# Shaping a minibinder against an antibiotic acetyltransferase

The target is an antibiotic acetyltransferase from Nibribacter ruber, or possibly one domain of it.

Target sequence: MAGEDPDIFSKGDIVIGNDVWIGAHSIVLSGVTIGNGAIIGANSVVTKDLPPYSIAVGTPAKVIKYRFEPEIIEKLQQIQWWNWDKDKFNKNRQLFQGKLTTDKLDTLV

Its site centres on short strands and loops from about I14 to S30, with helical residues such as W81 and W82 alongside.

The 68-residue minibinder starts as: DADEVEVEFMYDDGSYLRVPVAKGSSETVEVDGATIRIRADKDGNLRIRPDEPPSLRFPELKRARRRS

Structure prediction before any mutation:
């Protein structure tokens, strides 16, 4: 029971969701969760969790906009395309070509 | 592959490092002189414990859909 770890500055693991882009030379602090689809601009310092499909920049990083309208974000979270096998991805490749729309999301094969 | 998460580190010169990590498993990689352990959970999220300092500095990281 003796010998407590004195790691008082660690806030735990960094959790990075699917479809995340982190720009070059960015720093992500321990304990931060980066939501699915988030984009972090280059040379940013991420000090807090980022919502799904947000675009964040700066030091400290702040959300400047979202990649898609809220309805589309909700649908992307439900379909979880990153879990598709190769056949399903290939059958629905058009989803990733051009503008992402609710029509494309409603007609997935 | 649906059972793997692919982590792609892209550098300024256009080179990159791709690390496939099976869900429920971990891989250890060296990035910019630092050794990091990347664990993929069952939902496909990456969990990375910063060793030193309590932060990670990234080359450009892309977790994109599979390219065909």
């Amino acid at each position: 029971m003796a010998g407590e770890d004195p790691d008082i500055f660690s806030k735990g693991d960094i959790v990075i969701g699917n479809d995340v882009w982190i720009g070059a030379h960015s720093i992500v602090l321990s304990g931060v969760t980066i939501g699915n689809g988030a984009i972090i601009g280059a040379n940013s310092v991420v000090t807090k969790d980022l919502p799904p499909y947000s675009i964040a920049v700066g030091t400290p990083a702040k959300v400047i906009k979202y990649r898609f309208e809220p309805e589309i974000i909700e649908k992307l979270q439900q379909i979880q395309w990153w879990n598709w096998d190769k056949d399903k991805f290939n059958k629905n490749r058009q989803l990733f070509q051009g503008k992402l729309t609710t029509d494309k999301l409603d007609t997935l094969v | 592959d649906a059972d793997e998460v692919e982590v792609e580190f892209m550098y300024d010169d256009g080179s990159y490092l791709r690390v496939p990590v099976a869900k429920g498993s971990s891989e250890t990689v060296e990035v910019d002189g630092a050794t990091i352990r990347i664990r993929a959970d069952k939902d496909g999220n990456l969990r990375i414990r910063p060793d030193e300092p309590p932060s990670l500095r990234f080359p450009e990281l892309k977790r994109a859909r599979r390219r065909s």

All structures here are computed, so every effect on binding is a prediction, not a measurement. Each trial makes its swaps in the current lead, the best binder so far. Initially that is the starting design, which cannot be placed reliably on the target.

## Trial 1: I48Y

Binder strand residue I48 has no dependable contacts. Is this binder predicted to be improved by I48Y?

Result: It appears not; binding worsens. The placement stays uncertain, so no contact explains why.

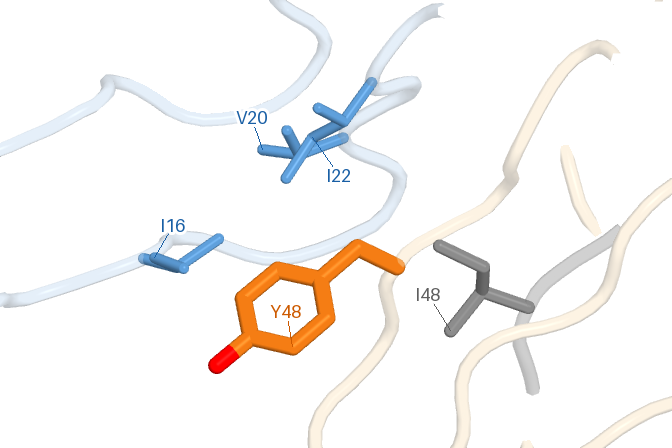
I48Y near target I16, V20 and I22, with the old binder laid onto the new pose (old side chain gray, new one orange, target residues blue). Throughout, dashed lines are the polar contacts of just the one model drawn; a bond that most other predictions lack is treated as absent in the text.

## Trial 2: A2K and P59A

Binder loop residues A2 and P59 likewise have no known partners. Is the modelled interaction likely to be reinforced by A2K with P59A?

Result: No, likely undermined. With no trustworthy pose, the cause remains unknown.

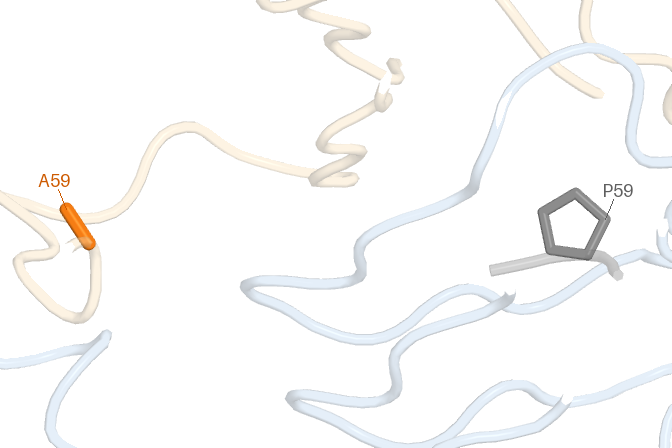
P59A, with the old binder laid onto the new pose and no target residue close enough to draw.

## Trial 3: P54D

P54 lies in a loop of the still unplaced binder. Is the P54D variant predicted to bind worse than the current lead?

Result: No, it is far better, and becomes the current lead. A credible pose emerges, with D54 hydrogen bonding to target S30, including backbone to backbone. Proline lacks an amide hydrogen and restricts the chain, so replacing it may permit this pairing.

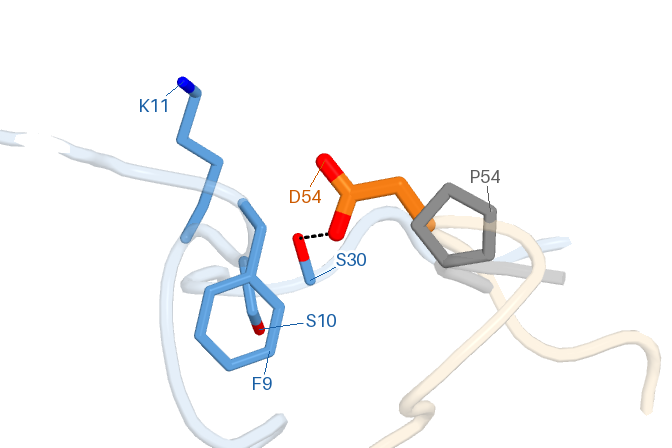
P54D beside target F9, S10, K11 and S30.

## Trial 4: L61I

Binder strand residue L61 rests against target I22 and pairs with its backbone. What does L61I do to predicted affinity?

Result: Reduces it. I61 keeps those contacts, and binder E60 now meets target G23, so the contacts do not explain the loss. Branching next to the backbone may fit less comfortably here.

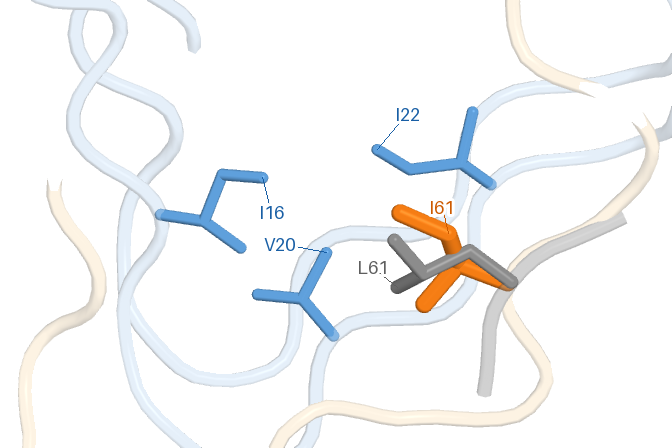
L61I among target I16, V20 and I22.

## Trial 5: L61M

Binder L61 again starts against target I22. Is this binder predicted to be improved by L61M?

Result: It appears not; binding hardly changes, and leucine stays. The flexible methionine keeps the I22 contacts and also reaches target I16, apparently an even trade.

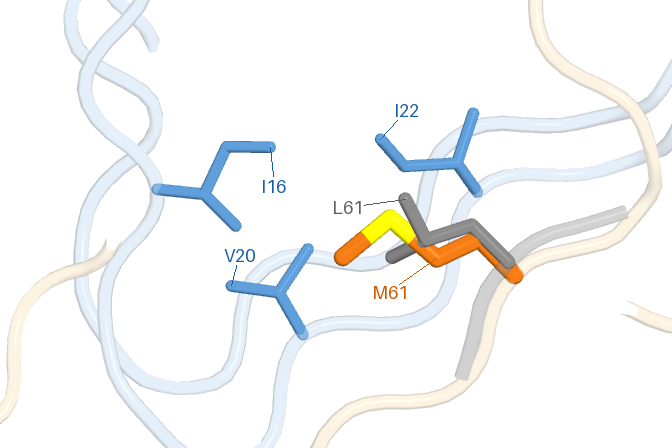
L61M among target I16, V20 and I22.

## Trial 6: L61M and S68N

Binder L61 lies on target I22, while terminal S68 grazes target K86. Is the modelled interaction likely to be reinforced by L61M with S68N?

Result: No, likely left as is, and neither swap is kept. M61 again reaches target I16, N68 brushes target F89, and binder R65 settles against target W81 and F89. These tail contacts seem to add little.

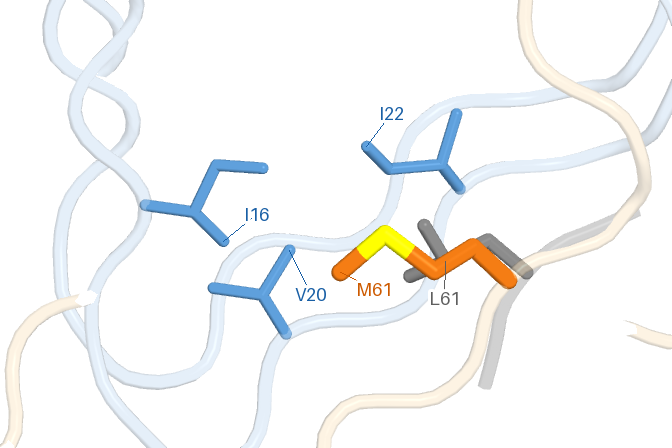
L61M from the paired swap, with target I16, V20 and I22.

## Trial 7: N45S and E60N

Binder N45 touches target V15, while binder E60 hydrogen bonds to target W21 and lies against W21 and A24. Is the N45S, E60N variant predicted to bind worse than the current lead?

Result: Yes, far worse, and the pose becomes unreliable. Both side chains shorten and may no longer reach their partners, but their effects cannot be separated.

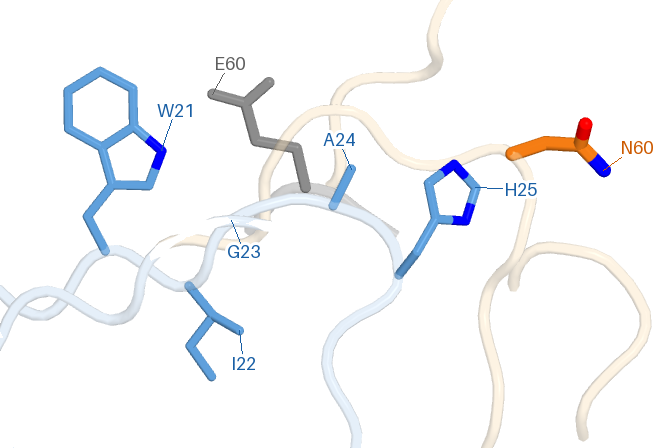
E60N laid onto the earlier design's pose, near target W21, A24 and H25.

## Trial 8: L61M and R63F

Binder L61 contacts target I22. Binder R63 touches and hydrogen bonds to target N18, and pairs with the backbone of target D19 and V20. What do L61M and R63F together do to predicted affinity?

Result: They raise it, and both enter the current lead. F63 gives up the N18 hydrogen bond but keeps the pairing and covers target I16, G17 and N18. Binder M61 and L46 also meet I16, while binder G44 and R65 gain hydrogen bonds to target N18 and W84, respectively. Since L61M alone is neutral, the ring probably drives the gain by burying hydrophobic surface.

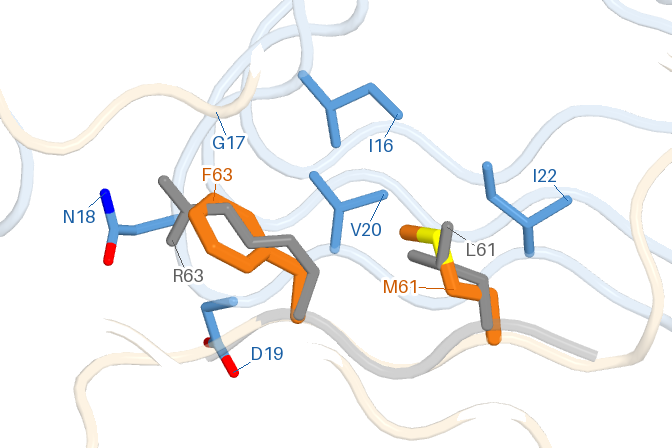
R63F and L61M against target I16, G17, N18 and I22.

## Trial 9: P20I, S55A, R57T and A64H

Binder P20 has no lasting target contact, S55 touches target L29, and A64 grazes target D19. Binder R57 lies on target H25 and I27, hydrogen bonding to H25. Is this binder predicted to be improved by P20I, S55A, R57T and A64H?

Result: It appears so, and all four join the current lead. A55 and T57 keep the packing, though the H25 hydrogen bond goes. H64 skims target N18 and D19, and I20 stays off the interface. Isoleucine and threonine suit strands, and alanine suits a greasy neighbour, but no single swap can take the credit.

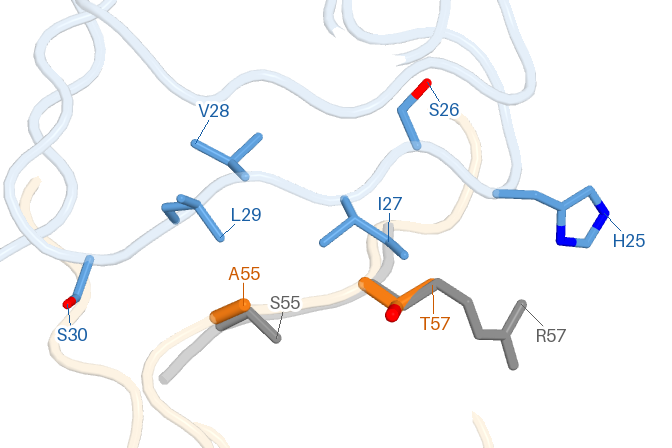
R57T and S55A beside target H25, I27 and L29.

## Trial 10: D51H

Binder loop residue D51 has no persistent partner on the target. Is the modelled interaction likely to be reinforced by D51H?

Result: No, likely left as is, so D51 remains. Histidine finds no partner either, which probably explains the indifference.

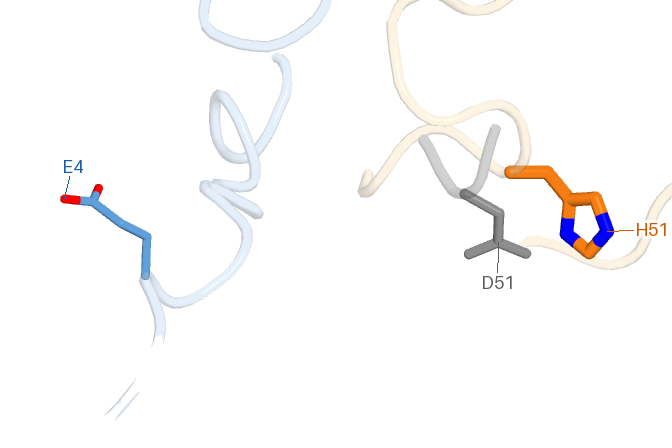
D51H near target E4.

## Trial 11: M10V and I36V

Binder strand residues M10 and I36 sit off the interface. Is the M10V, I36V variant predicted to bind worse than the current lead?

Result: Yes, it is worse. Neither valine engages the target. Binder R65 loses its hydrogen bond to target W84, though new ones form to target S30, W81 and N83. Smaller side chains may support the binder's fold less well.

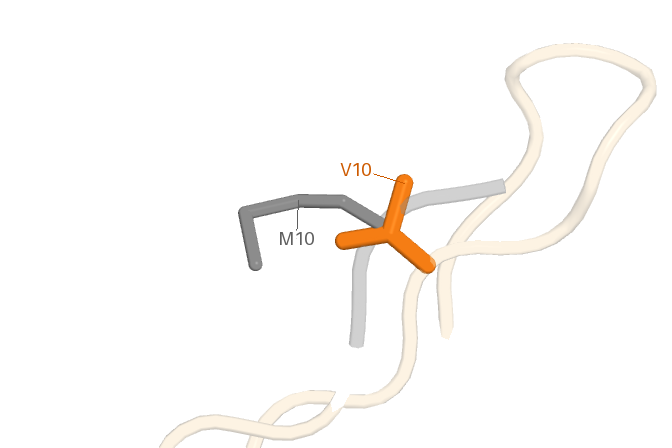
M10V, with no target residue close enough to draw.

## Trial 12: D1S and P53G

Binder loop residues D1 and P53 make no regular target contact. What do D1S and P53G do to predicted affinity?

Result: They leave it about the same and are not kept. The G53 backbone hydrogen bonds to target S30, and binder R49 meets target G12, but binder L46 slips off target I16. Gains and losses may cancel.

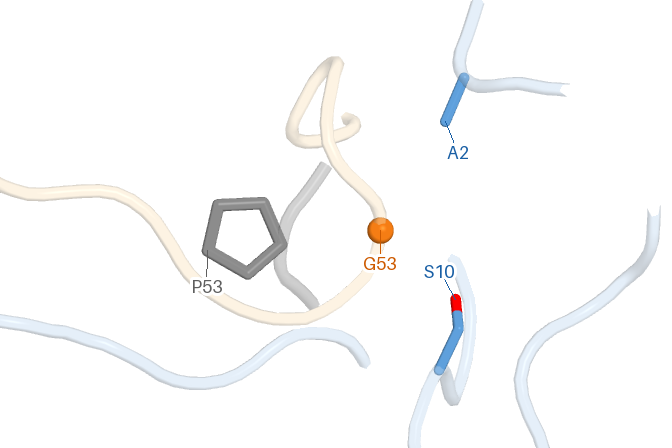
P53G near target A2 and S10, with the old binder laid onto the new pose.

## Trial 13: D51Y and H64N

Binder D51 has no stable partner, and binder H64 only brushes target N18 and D19. Is this binder predicted to be improved by D51Y with H64N?

Result: It appears not; binding worsens. The swapped positions contact the target much as before, but binder R65 loses its hydrogen bond to target W84. That may contribute, though either swap could be responsible.

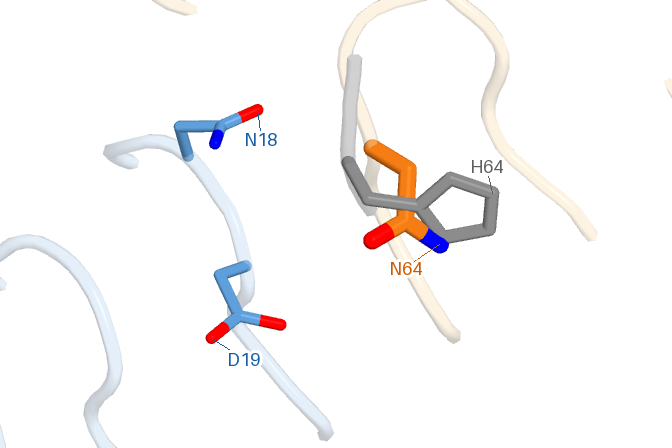
H64N beside target N18 and D19.

## Trial 14: R39K and L46F

Binder R39 forms a salt bridge with target D13, while binder L46 rests on target I16 and pairs with its backbone. Is the modelled interaction likely to be reinforced by R39K with L46F?

Result: No, likely undermined. K39 keeps the charge but loses the bridge. F46 holds I16, yet binder M61 stops packing against target I16 and I22, and binder F63 shifts from target G17 toward V20 and I22. Crowding by the new ring, the shorter lysine, or both may be at fault.

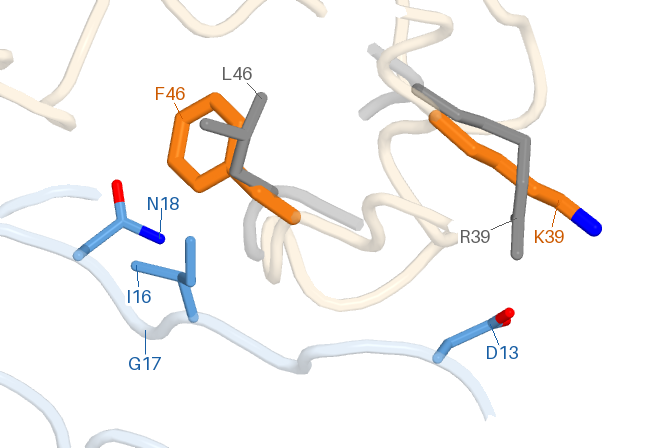
L46F and R39K near target D13 and I16.

## Trial 15: R37L, I48S, R49Y and A55V

On the binder, R37 has no firm target contact, I48 pairs with the backbone of target I14, R49 forms a salt bridge with target D7, and A55 touches target L29. Is the R37L, I48S, R49Y, A55V variant predicted to bind worse than the current lead?

Result: Yes, far worse, and no dependable pose survives. Tyrosine cannot make the salt bridge, and serine may weaken the pairing strand, but no swap is isolated.

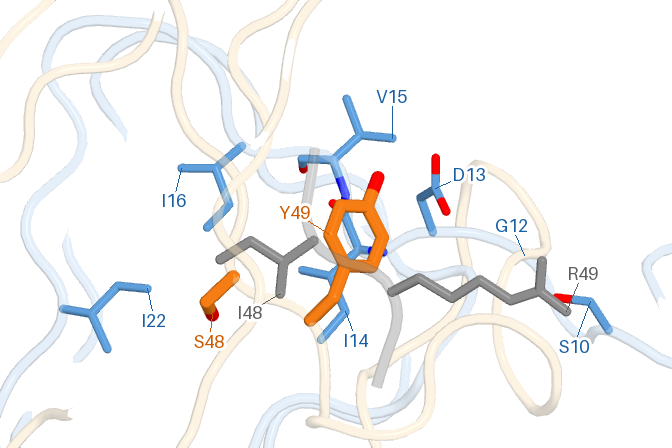
R49Y and I48S laid onto the earlier design's pose, near target G12, D13 and I14.

## Trial 16: I36V

Binder I36 lies away from the target. What does I36V alone do to predicted affinity?

Result: Reduces it, so the loss in trial 11 need not involve M10V. V36 stays off the interface, and binder R65 again loses target W84, despite new contacts with target S30, W81 and F89. The effect is presumably indirect, through the binder's own packing.

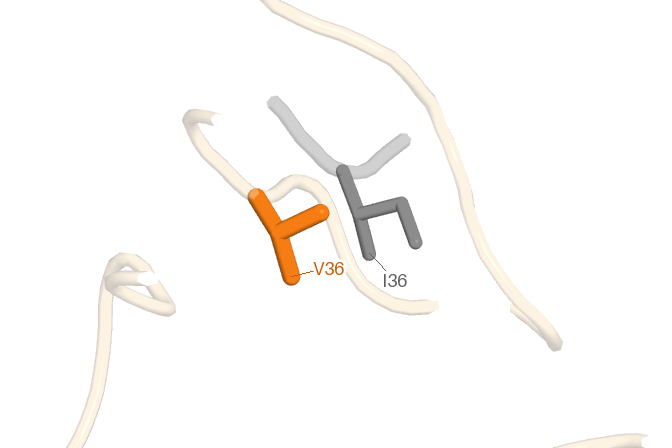
I36V, with no target residue close enough to draw.

## Trial 17: F63R and R65L

Binder F63 covers target I16, G17 and N18. Binder R65 lies on target W82 and hydrogen bonds to N18 and the backbone of W82 and W84. Is this binder predicted to be improved by F63R with R65L?

Result: It appears not; binding worsens. R63 hydrogen bonds to target I16, G17 and N18 but no longer pairs with D19, and binder L46 leaves I16. L65 merely touches target W81, as its side chain cannot donate hydrogen bonds. Both swaps may contribute.

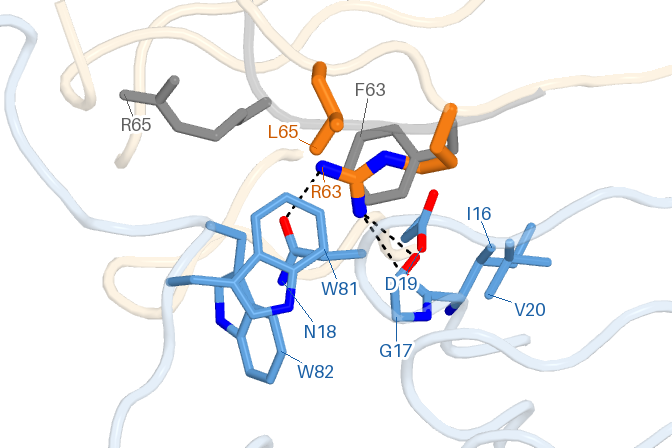
F63R and R65L near target I16, N18, W81 and W82.

## Trial 18: E60Q

Binder E60 hydrogen bonds to target W21 and rests against W21 and A24. Is the modelled interaction likely to be reinforced by E60Q?

Result: No, likely undermined. Q60 keeps the packing but loses the hydrogen bond, and extra contacts along the binder's tail do not compensate. A carboxylate probably accepts tryptophan's ring NH better than an amide does, which also fits the E60N variant.

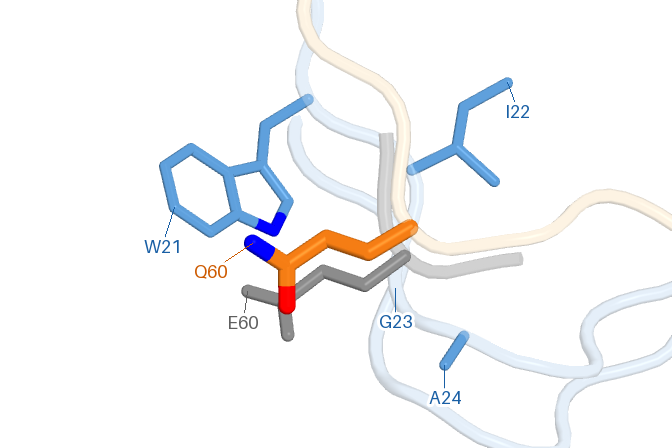
E60Q beside target W21 and A24.

## What this target wants

The best design comes from trial 9 and carries P20I, P54D, S55A, R57T, L61M, R63F and A64H. It has a confidently modelled interface and is predicted to bind far better than the start.

Final sequence: DADEVEVEFMYDDGSYLRVIVAKGSSETVEVDGATIRIRADKDGNLRIRPDEPDALTFPEMKFHRRRS

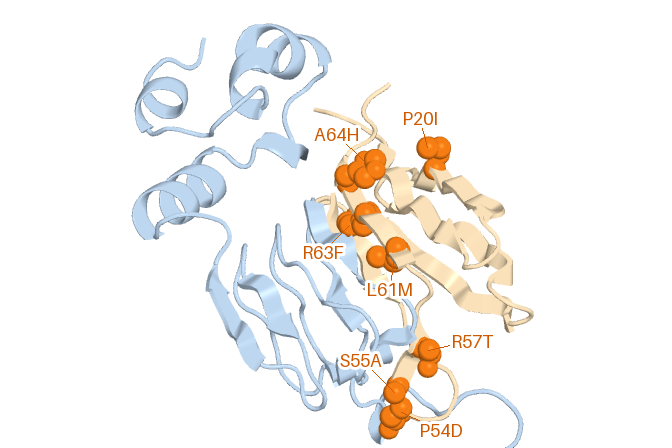
The final complex, with the target pale blue, the binder pale orange and side chains that differ from the start as orange spheres.

The predictions favor a binder that pairs backbone to backbone with the target: L46 and I48 with target I16 and I14, L56 and F58 along target H25 to V28, and M61 and F63 along target D19 to I22. Aspartate in place of proline at binder position 54 extends this pairing to target S30.

They also favor hydrophobic cover around target I16 and I22, from binder L46, F58, phenylalanine at 63, and leucine or methionine at 61. Around it belong glutamate at 60 for target W21 and, on less direct evidence, arginines at 39, 49 and 65 for target D13, D7 and the backbone of W82 and W84.

The models discourage isoleucine at binder position 61, an amide at 60, trimming I36 and, more tentatively, extra bulk at 46.